A methionine flanked by acidic side chains stands out in this site on the target, an acyl carrier protein from Pseudomonadota. Nearby, a loop presents a proline and a phenylalanine. The binder is a nanobody, numbered sequentially along its chain rather than by an antibody scheme. All structures and outcomes here are computed predictions, untested by experiment.

Target: MEKHQIFSIVTENIKTVLPFLKDHKFNDSDRLVDLGANSVDRVEIVAMTLEDIALHLPLLETSSANNLGELVDFLHAKI

Starting design: QVQLQESGGGLVQAGGSLKLSCTASGLISSLYAMGWFRQIARKKREFVASIYISDGETNYLDSVKGRFIISRDDAKNTLYLQMNSLKPEDTAVYYCAARTRYRPRGGIRGYVYWGQGTQVTVSS

Folding the sequences together gives this model.
Amino acid sequence: MEKHQIFSIVTENIKTVLPFLKDHKFNDSDRLVDLGANSVDRVEIVAMTLEDIALHLPLLETSSANNLGELVDFLHAKI
Amino acid sequence: QVQLQESGGGLVQAGGSLKLSCTASGLISSLYAMGWFRQIARKKREFVASIYISDGETNYLDSVKGRFIISRDDAKNTLYLQMNSLKPEDTAVYYCAARTRYRPRGGIRGYVYWGQGTQVTVSS
Repeated sequence: MEKHQIFSIVTENIKTVLPFLKDHKFNDSDRLVDLGANSVDRVEIVAMTLEDIALHLPLLETSSANNLGELVDFLHAKI
Repeated sequence: QVQLQESGGGLVQAGGSLKLSCTASGLISSLYAMGWFRQIARKKREFVASIYISDGETNYLDSVKGRFIISRDDAKNTLYLQMNSLKPEDTAVYYCAARTRYRPRGGIRGYVYWGQGTQVTVSS
């Protein structure tokens, strides 16, 4: 699975959880907190993404990722 | 199971105000957020506003920000949308909606409970 496929999955899950972002143009430097996500929203977005990419790891391991690019890089490295 | 019932729609002149209400019943303890969506004729349903139940934080569609105010009365399990400075382009069916927490393998994500809608018509 390529990084751009993971990025697409992440951004679709963001829009599902935060529908006011429907028309937002996502990029690697976007931070979930700056987009209006609280800690529960982040947990749900990441959990949905892990399910979609069939990756089994503790959510806490993703906490070091500070933006979407870092999150996608981390998830890609774990596949 | 949650049931949502909207009220307060109607006809109003441009520049006017309306207040929508939505009463929630059933398993309301499972709800994480509530919101308003609208469907303008022949368009997809669009997000208008949301509020988190636990902390009251709100989000708005950019075009309604500063004109619409979402709020909730916990004791009445009632969601409100105060709509000020209404414009003809705000004409739509307004839906109350609610979001539960994500559940793996449940196939359910985002806003899953919906009311039947209430018509708001803004005349020029």

Each substitution is made in the binder and judged against the parent, the best design so far.

## Variant 1

What is the predicted binding consequence of Thr100 to Val?

Result: Improvement. This CDR3 threonine has no steady target contact, and valine only grazes the target's Glu44, so contacts hardly explain the gain. Val100 is carried forward.

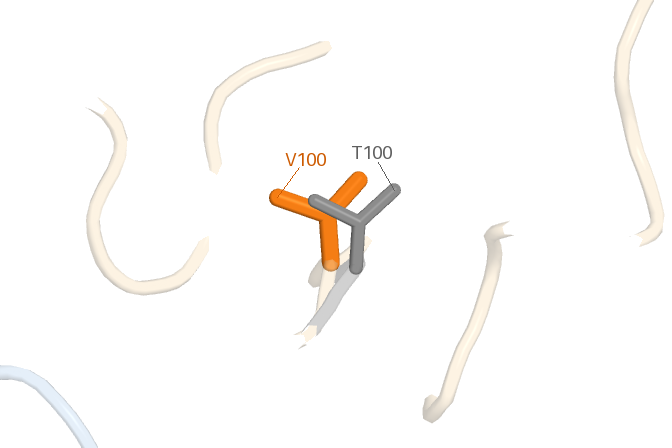
Thr100 to Val, with the old side chain gray and the new orange; target residues, blue in close-ups, are too distant to appear here. These views use one predicted model apiece and draw its polar contacts as dashes; a bond that most other predictions lack is treated as absent in the text.

## Variant 2

Suppose Tyr102 to Phe were present. Would predicted binding be poorer?

Result: Yes, much poorer. In CDR3, both rings rest against the target's helical Glu44, Ala47 and Met48, with a backbone hydrogen bond to Glu44. Phenylalanine lacks the hydroxyl that bonds to target Glu51, suggesting that this bond matters greatly in this pose.

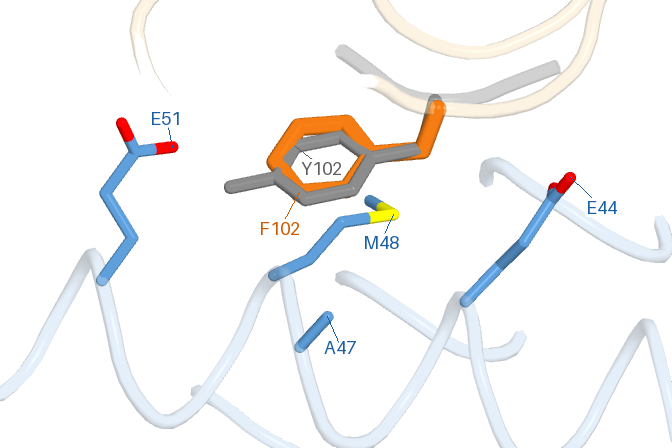
Tyr102 to Phe, with target Glu44, Ala47, Met48 and Glu51.

## Variant 3

Hypothetically, would Arg109 to Thr make binding worse or better?

Result: Far worse, as modelled. This CDR3 arginine hydrogen-bonds to the target's Asn13, lies against Met48 and forms salt bridges with Glu51 and Asp52. Short, neutral threonine probably cannot span that patch, and the binder's placement becomes uncertain.

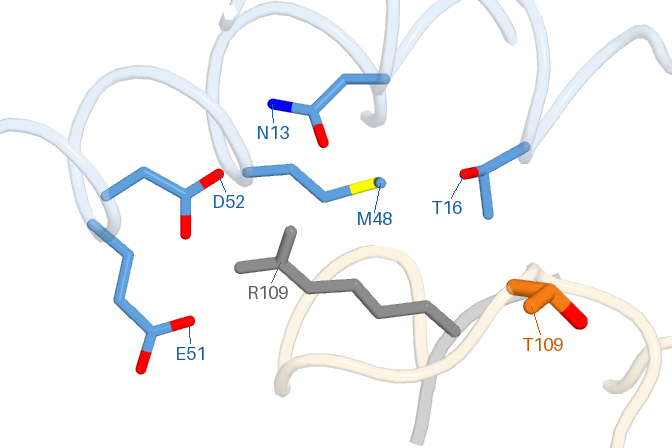
Arg109 to Thr on the parent's pose, with target Asn13, Met48, Glu51 and Asp52.

## Variant 4

Is the Tyr32 to His variant a poorer binder than the parent?

Result: Yes, it is predicted to be poorer. Histidine preserves this CDR1 residue's packing against target Val40 but drops the hydrogen bond to Asn38. Losing a polar contact without a replacement may account for the decline.

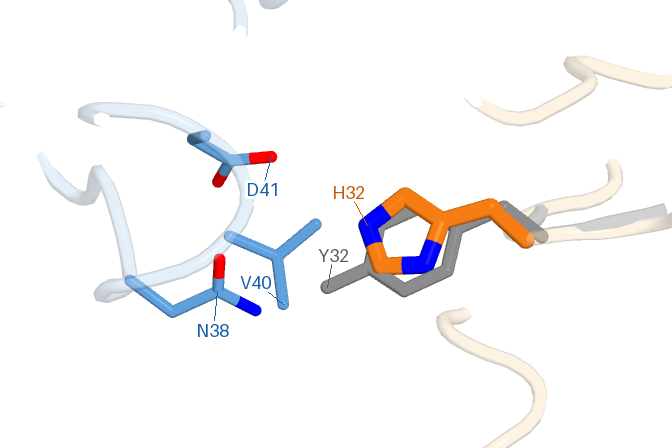
Tyr32 to His, with target Asn38, Val40 and Asp41.

## Variant 5

How does Arg109 to Ser look for binding?

Result: Very poor; predicted binding deteriorates sharply. No reliable pose emerges. Like threonine, serine offers a hydroxyl but lacks the reach and charge that pair arginine with target Glu51 and Asp52.

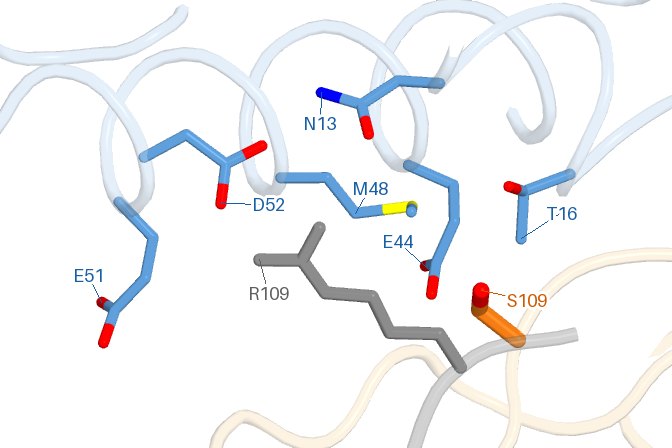
Arg109 to Ser, with target Asn13, Met48, Glu51 and Asp52.

## Variant 6

What does Pro104 to Asn mean for target engagement?

Result: Much weaker engagement is expected. Proline only brushes target Glu51, yet with asparagine the binder cannot be placed reliably. Its rigid ring may help shape CDR3 for the neighboring contacts.

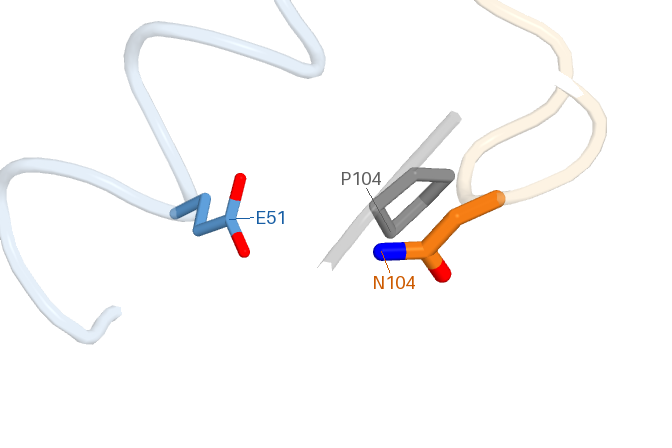
Pro104 to Asn on the parent's pose, with target Glu51.

## Variant 7

Which verdict describes the computed effect of Ile108 to Leu on binding?

Result: Improvement. Neither isomer touches the target consistently from this CDR3 position, so contacts leave the gain unexplained. Leu108 joins Val100 in the parent.

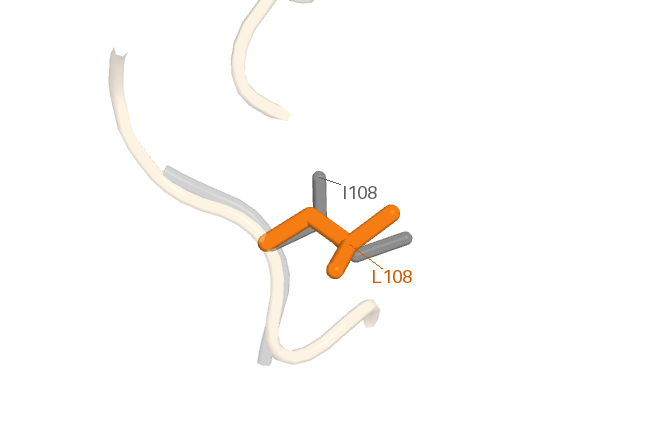
Ile108 to Leu, with no target residue near enough to show.

## Variant 8

Suppose Arg99 were changed to Lys. Would the nanobody become a poorer binder?

Result: Yes, a far poorer one by prediction. From CDR3, arginine forms salt bridges with target Asp41 and Glu44 and hydrogen-bonds to the Val17 backbone. Lysine keeps the charge but leaves the pose in doubt, suggesting that arginine's broad, forked tip is needed to reach these partners together.

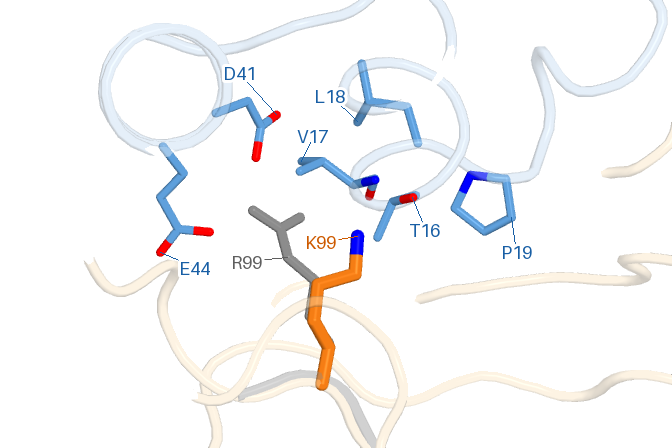
Arg99 to Lys on the parent's pose, with target Val17, Asp41 and Glu44.

## Variant 9

Would Tyr102 to Pro make modelled binding worse or better?

Result: Much worse. No dependable pose is found. Proline lacks both the aromatic ring that covers the target helix and a backbone NH to offer target Glu44, and either loss could contribute.

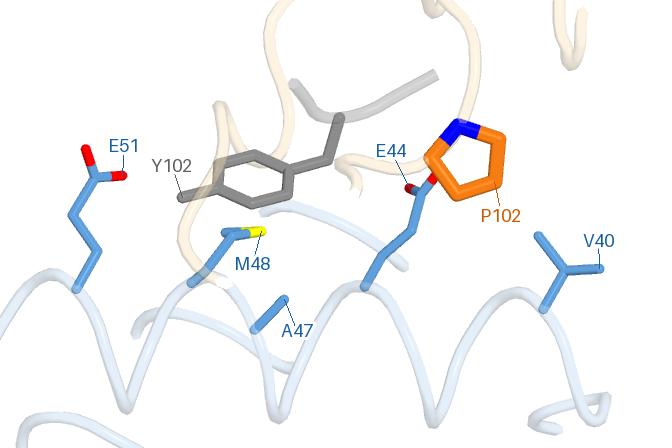
Tyr102 to Pro on the parent's pose, with target Glu44, Ala47, Met48 and Glu51.

## Variant 10

Does the Arg101 to Ile variant bind more poorly than the parent?

Result: Yes, according to the prediction. Arginine's faint contact with target Glu44 disappears, and the effects spread along CDR3. Binder Gly110 gains a backbone hydrogen bond to Glu44, but Tyr102 loses its own, and Arg99 loses its bond to the target's Val17 backbone. Arg101 may therefore support the loop's arrangement.

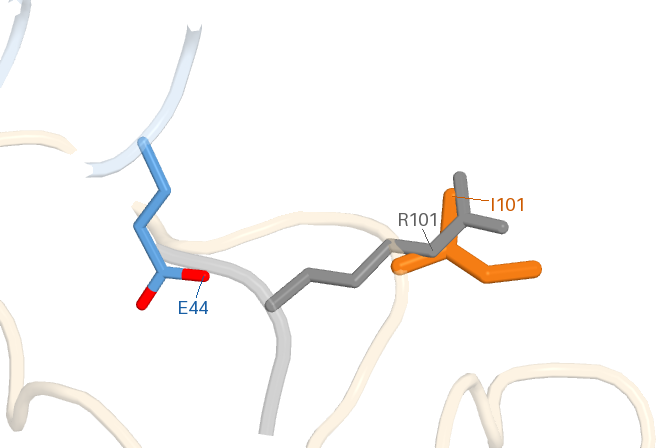
Arg101 to Ile, with target Glu44.

## Variant 11

What is the binding outlook for Gly110 to Pro?

Result: Poor; computed binding falls steeply. Glycine merely skims target Thr16, but proline leaves the complex ill defined. CDR3 may need glycine's small size or backbone freedom here.

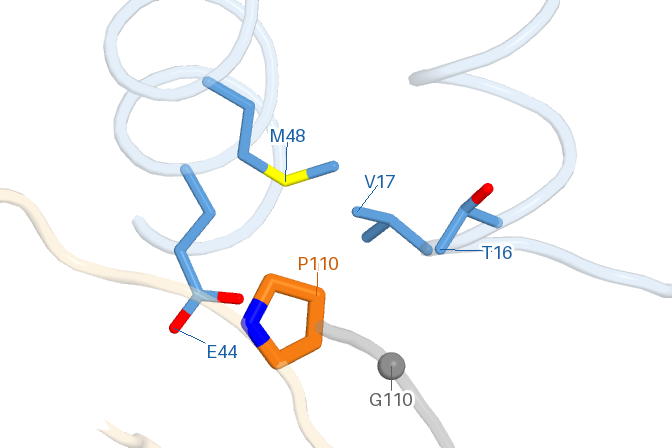
Gly110 to Pro on the parent's pose, with target Thr16, Val17, Glu44 and Met48.

## Variant 12

What would you predict for target engagement after Tyr111 to Glu?

Result: Probably far weaker engagement. This CDR3 tyrosine sits against the target's Pro19, a typical pairing of an aromatic ring with proline. Glutamate yields no trustworthy pose, plausibly because it removes that surface and brings negative charge toward an acidic site.

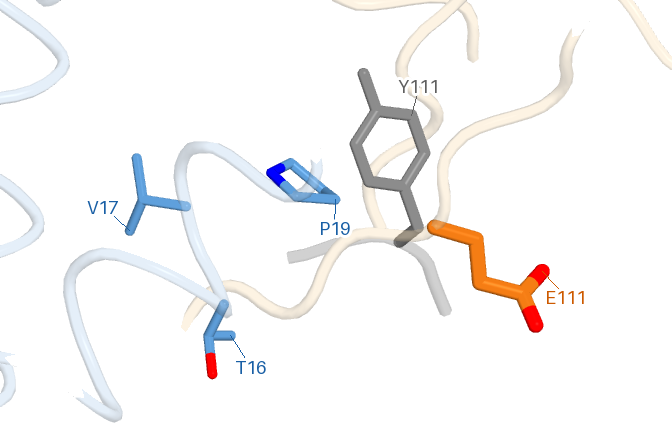
Tyr111 to Glu, with target Thr16, Val17 and Pro19.

## Variant 13

What follows for binding from Tyr102 to Asp?

Result: Decline, and a large one in the prediction. The binder's position becomes unclear. Aspartate offers little to cover target Ala47 and Met48, and Glu44 and Glu51 probably repel it.

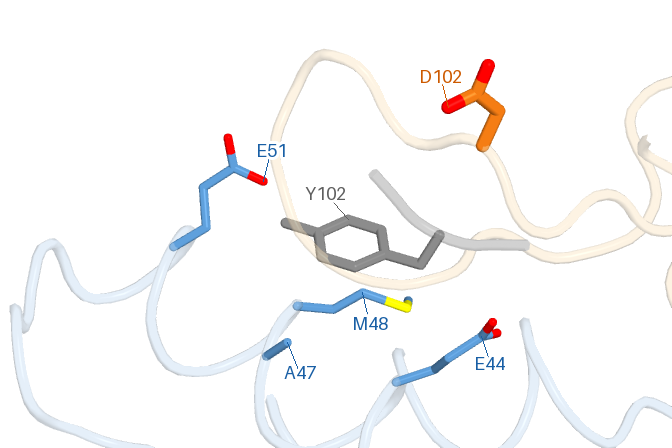
Tyr102 to Asp on the parent's pose, with target Glu44, Ala47, Met48 and Glu51.

## Variant 14

Suppose the binder carried Tyr32 to Asn. Would it bind more poorly?

Result: No, it is expected to bind better. Asparagine gives up tyrosine's contacts with target Asn38 and Val40 and hydrogen-bonds to Glu44, while binder Tyr52 now packs against Asn38. These replacements, absent with histidine, may explain the difference. Asn32 is kept in the parent.

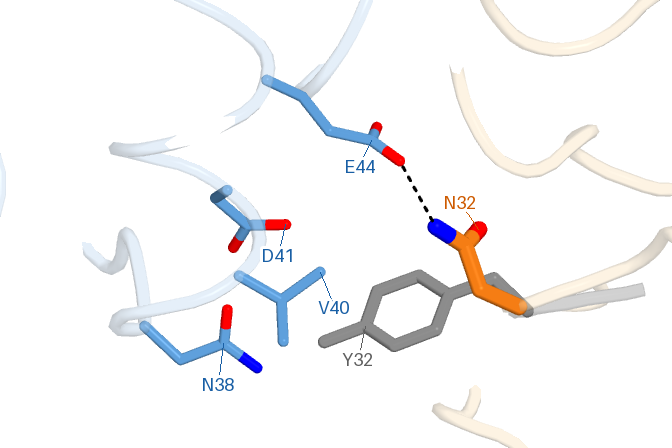
Tyr32 to Asn, with target Asn38, Val40, Asp41 and Glu44.

## Variant 15

Hypothetically, would Tyr102 to Met leave the nanobody worse at binding or better?

Result: Worse, as computed. Methionine makes no lasting target contact, and the pose shifts. Binder Asn32 trades target Glu44 for packing on Val40 and a hydrogen bond to Asp41. Binder Arg105 loses its backbone bond to target Glu51, which gains a salt bridge from binder Arg103. These new contacts may explain why methionine costs less than phenylalanine, although the parents differ.

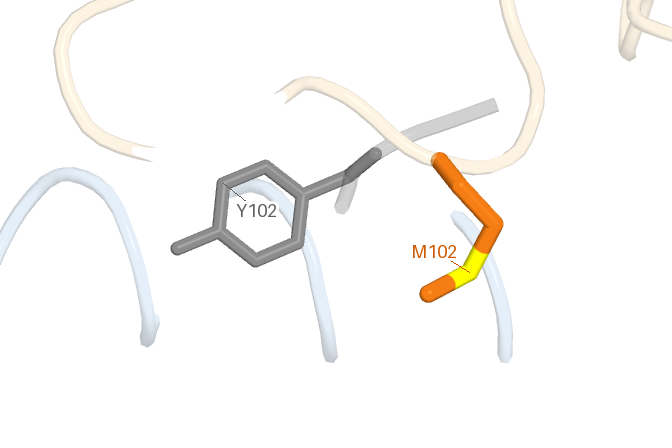
Tyr102 to Met, with the parent laid onto the new pose and no target residue near enough to show.

## Variant 16

With Asn32 now present, is the Tyr102 to Asp variant a poorer binder than the parent?

Result: Yes, predicted binding is again far poorer. Tyrosine's packing and hydrogen bonds give way to an uncertain pose. Asn32 does not rescue the likely mismatch between aspartate and the acidic target helix.

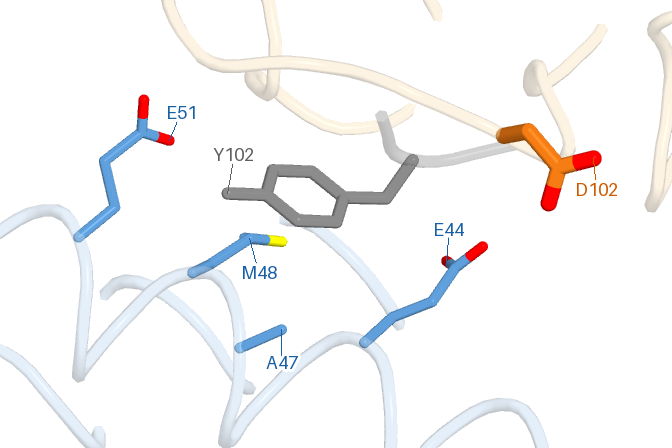
Tyr102 to Asp on the parent's pose, beside target Glu44, Ala47, Met48 and Glu51.

## Variant 17

How does Tyr52 to Asp look for binding?

Result: Poor; modelled binding deteriorates greatly. This CDR2 tyrosine lies against target Asn38 and Asp41 and hydrogen-bonds to the latter. The new aspartate bonds to Asn38 but puts its negative charge near Asp41. Repulsion and lost packing probably outweigh the new bond.

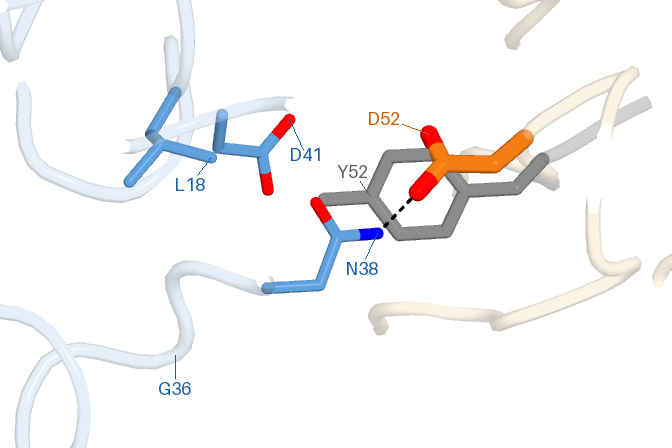
Tyr52 to Asp, with target Leu18, Gly36, Asn38 and Asp41.

## Variant 18

What consequence do you expect from Arg109 to Tyr for target engagement?

Result: Much weaker engagement is predicted. As with threonine and serine, no convincing pose appears. Bulk and a hydroxyl apparently cannot replace arginine's salt bridges to target Glu51 and Asp52.

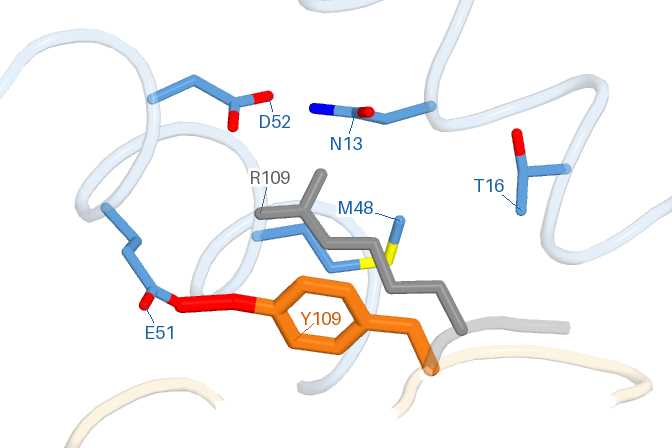
Arg109 to Tyr, with target Asn13, Met48, Glu51 and Asp52.

## What the predictions favor

The best design combines Thr100 to Val, Ile108 to Leu and Tyr32 to Asn, and is predicted to bind far better than the start, with a confidently modelled interface.

Final design: QVQLQESGGGLVQAGGSLKLSCTASGLISSLNAMGWFRQIARKKREFVASIYISDGETNYLDSVKGRFIISRDDAKNTLYLQMNSLKPEDTAVYYCAARVRYRPRGGLRGYVYWGQGTQVTVSS

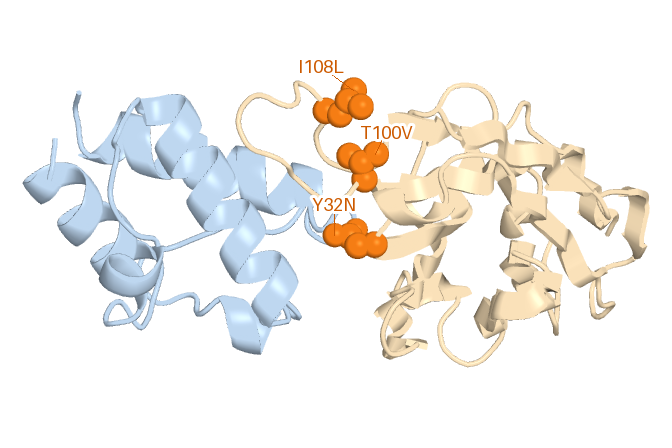
The final complex, with the target pale blue, the binder pale orange and side chains that differ from the start as orange spheres.

The predictions favor arginines facing the target's acids: binder Arg99 for Asp41 and Glu44, and binder Arg109 for Glu51 and Asp52. They also favor tyrosines that combine packing with hydrogen bonding, at binder position 102 against target Met48 and Glu51, and at binder position 52 against target Asp41.

The target's Pro19 and Phe20 loop meets binder Tyr111, Phe37, Phe47 and Asn59, a largely aromatic surface of which only Tyr111 is varied here. Elsewhere in the binder, asparagine is preferred at 32, where it reaches target Glu44, and Val100 and Leu108 help with little or no direct contact.

The predictions discourage acidic replacements for the interface tyrosines, lysine at 99, neutral residues at 109 and removal of the Tyr102 hydroxyl. They also favor keeping the binder's Arg101, Pro104 and Gly110, which scarcely meet the target but may hold CDR3 in shape.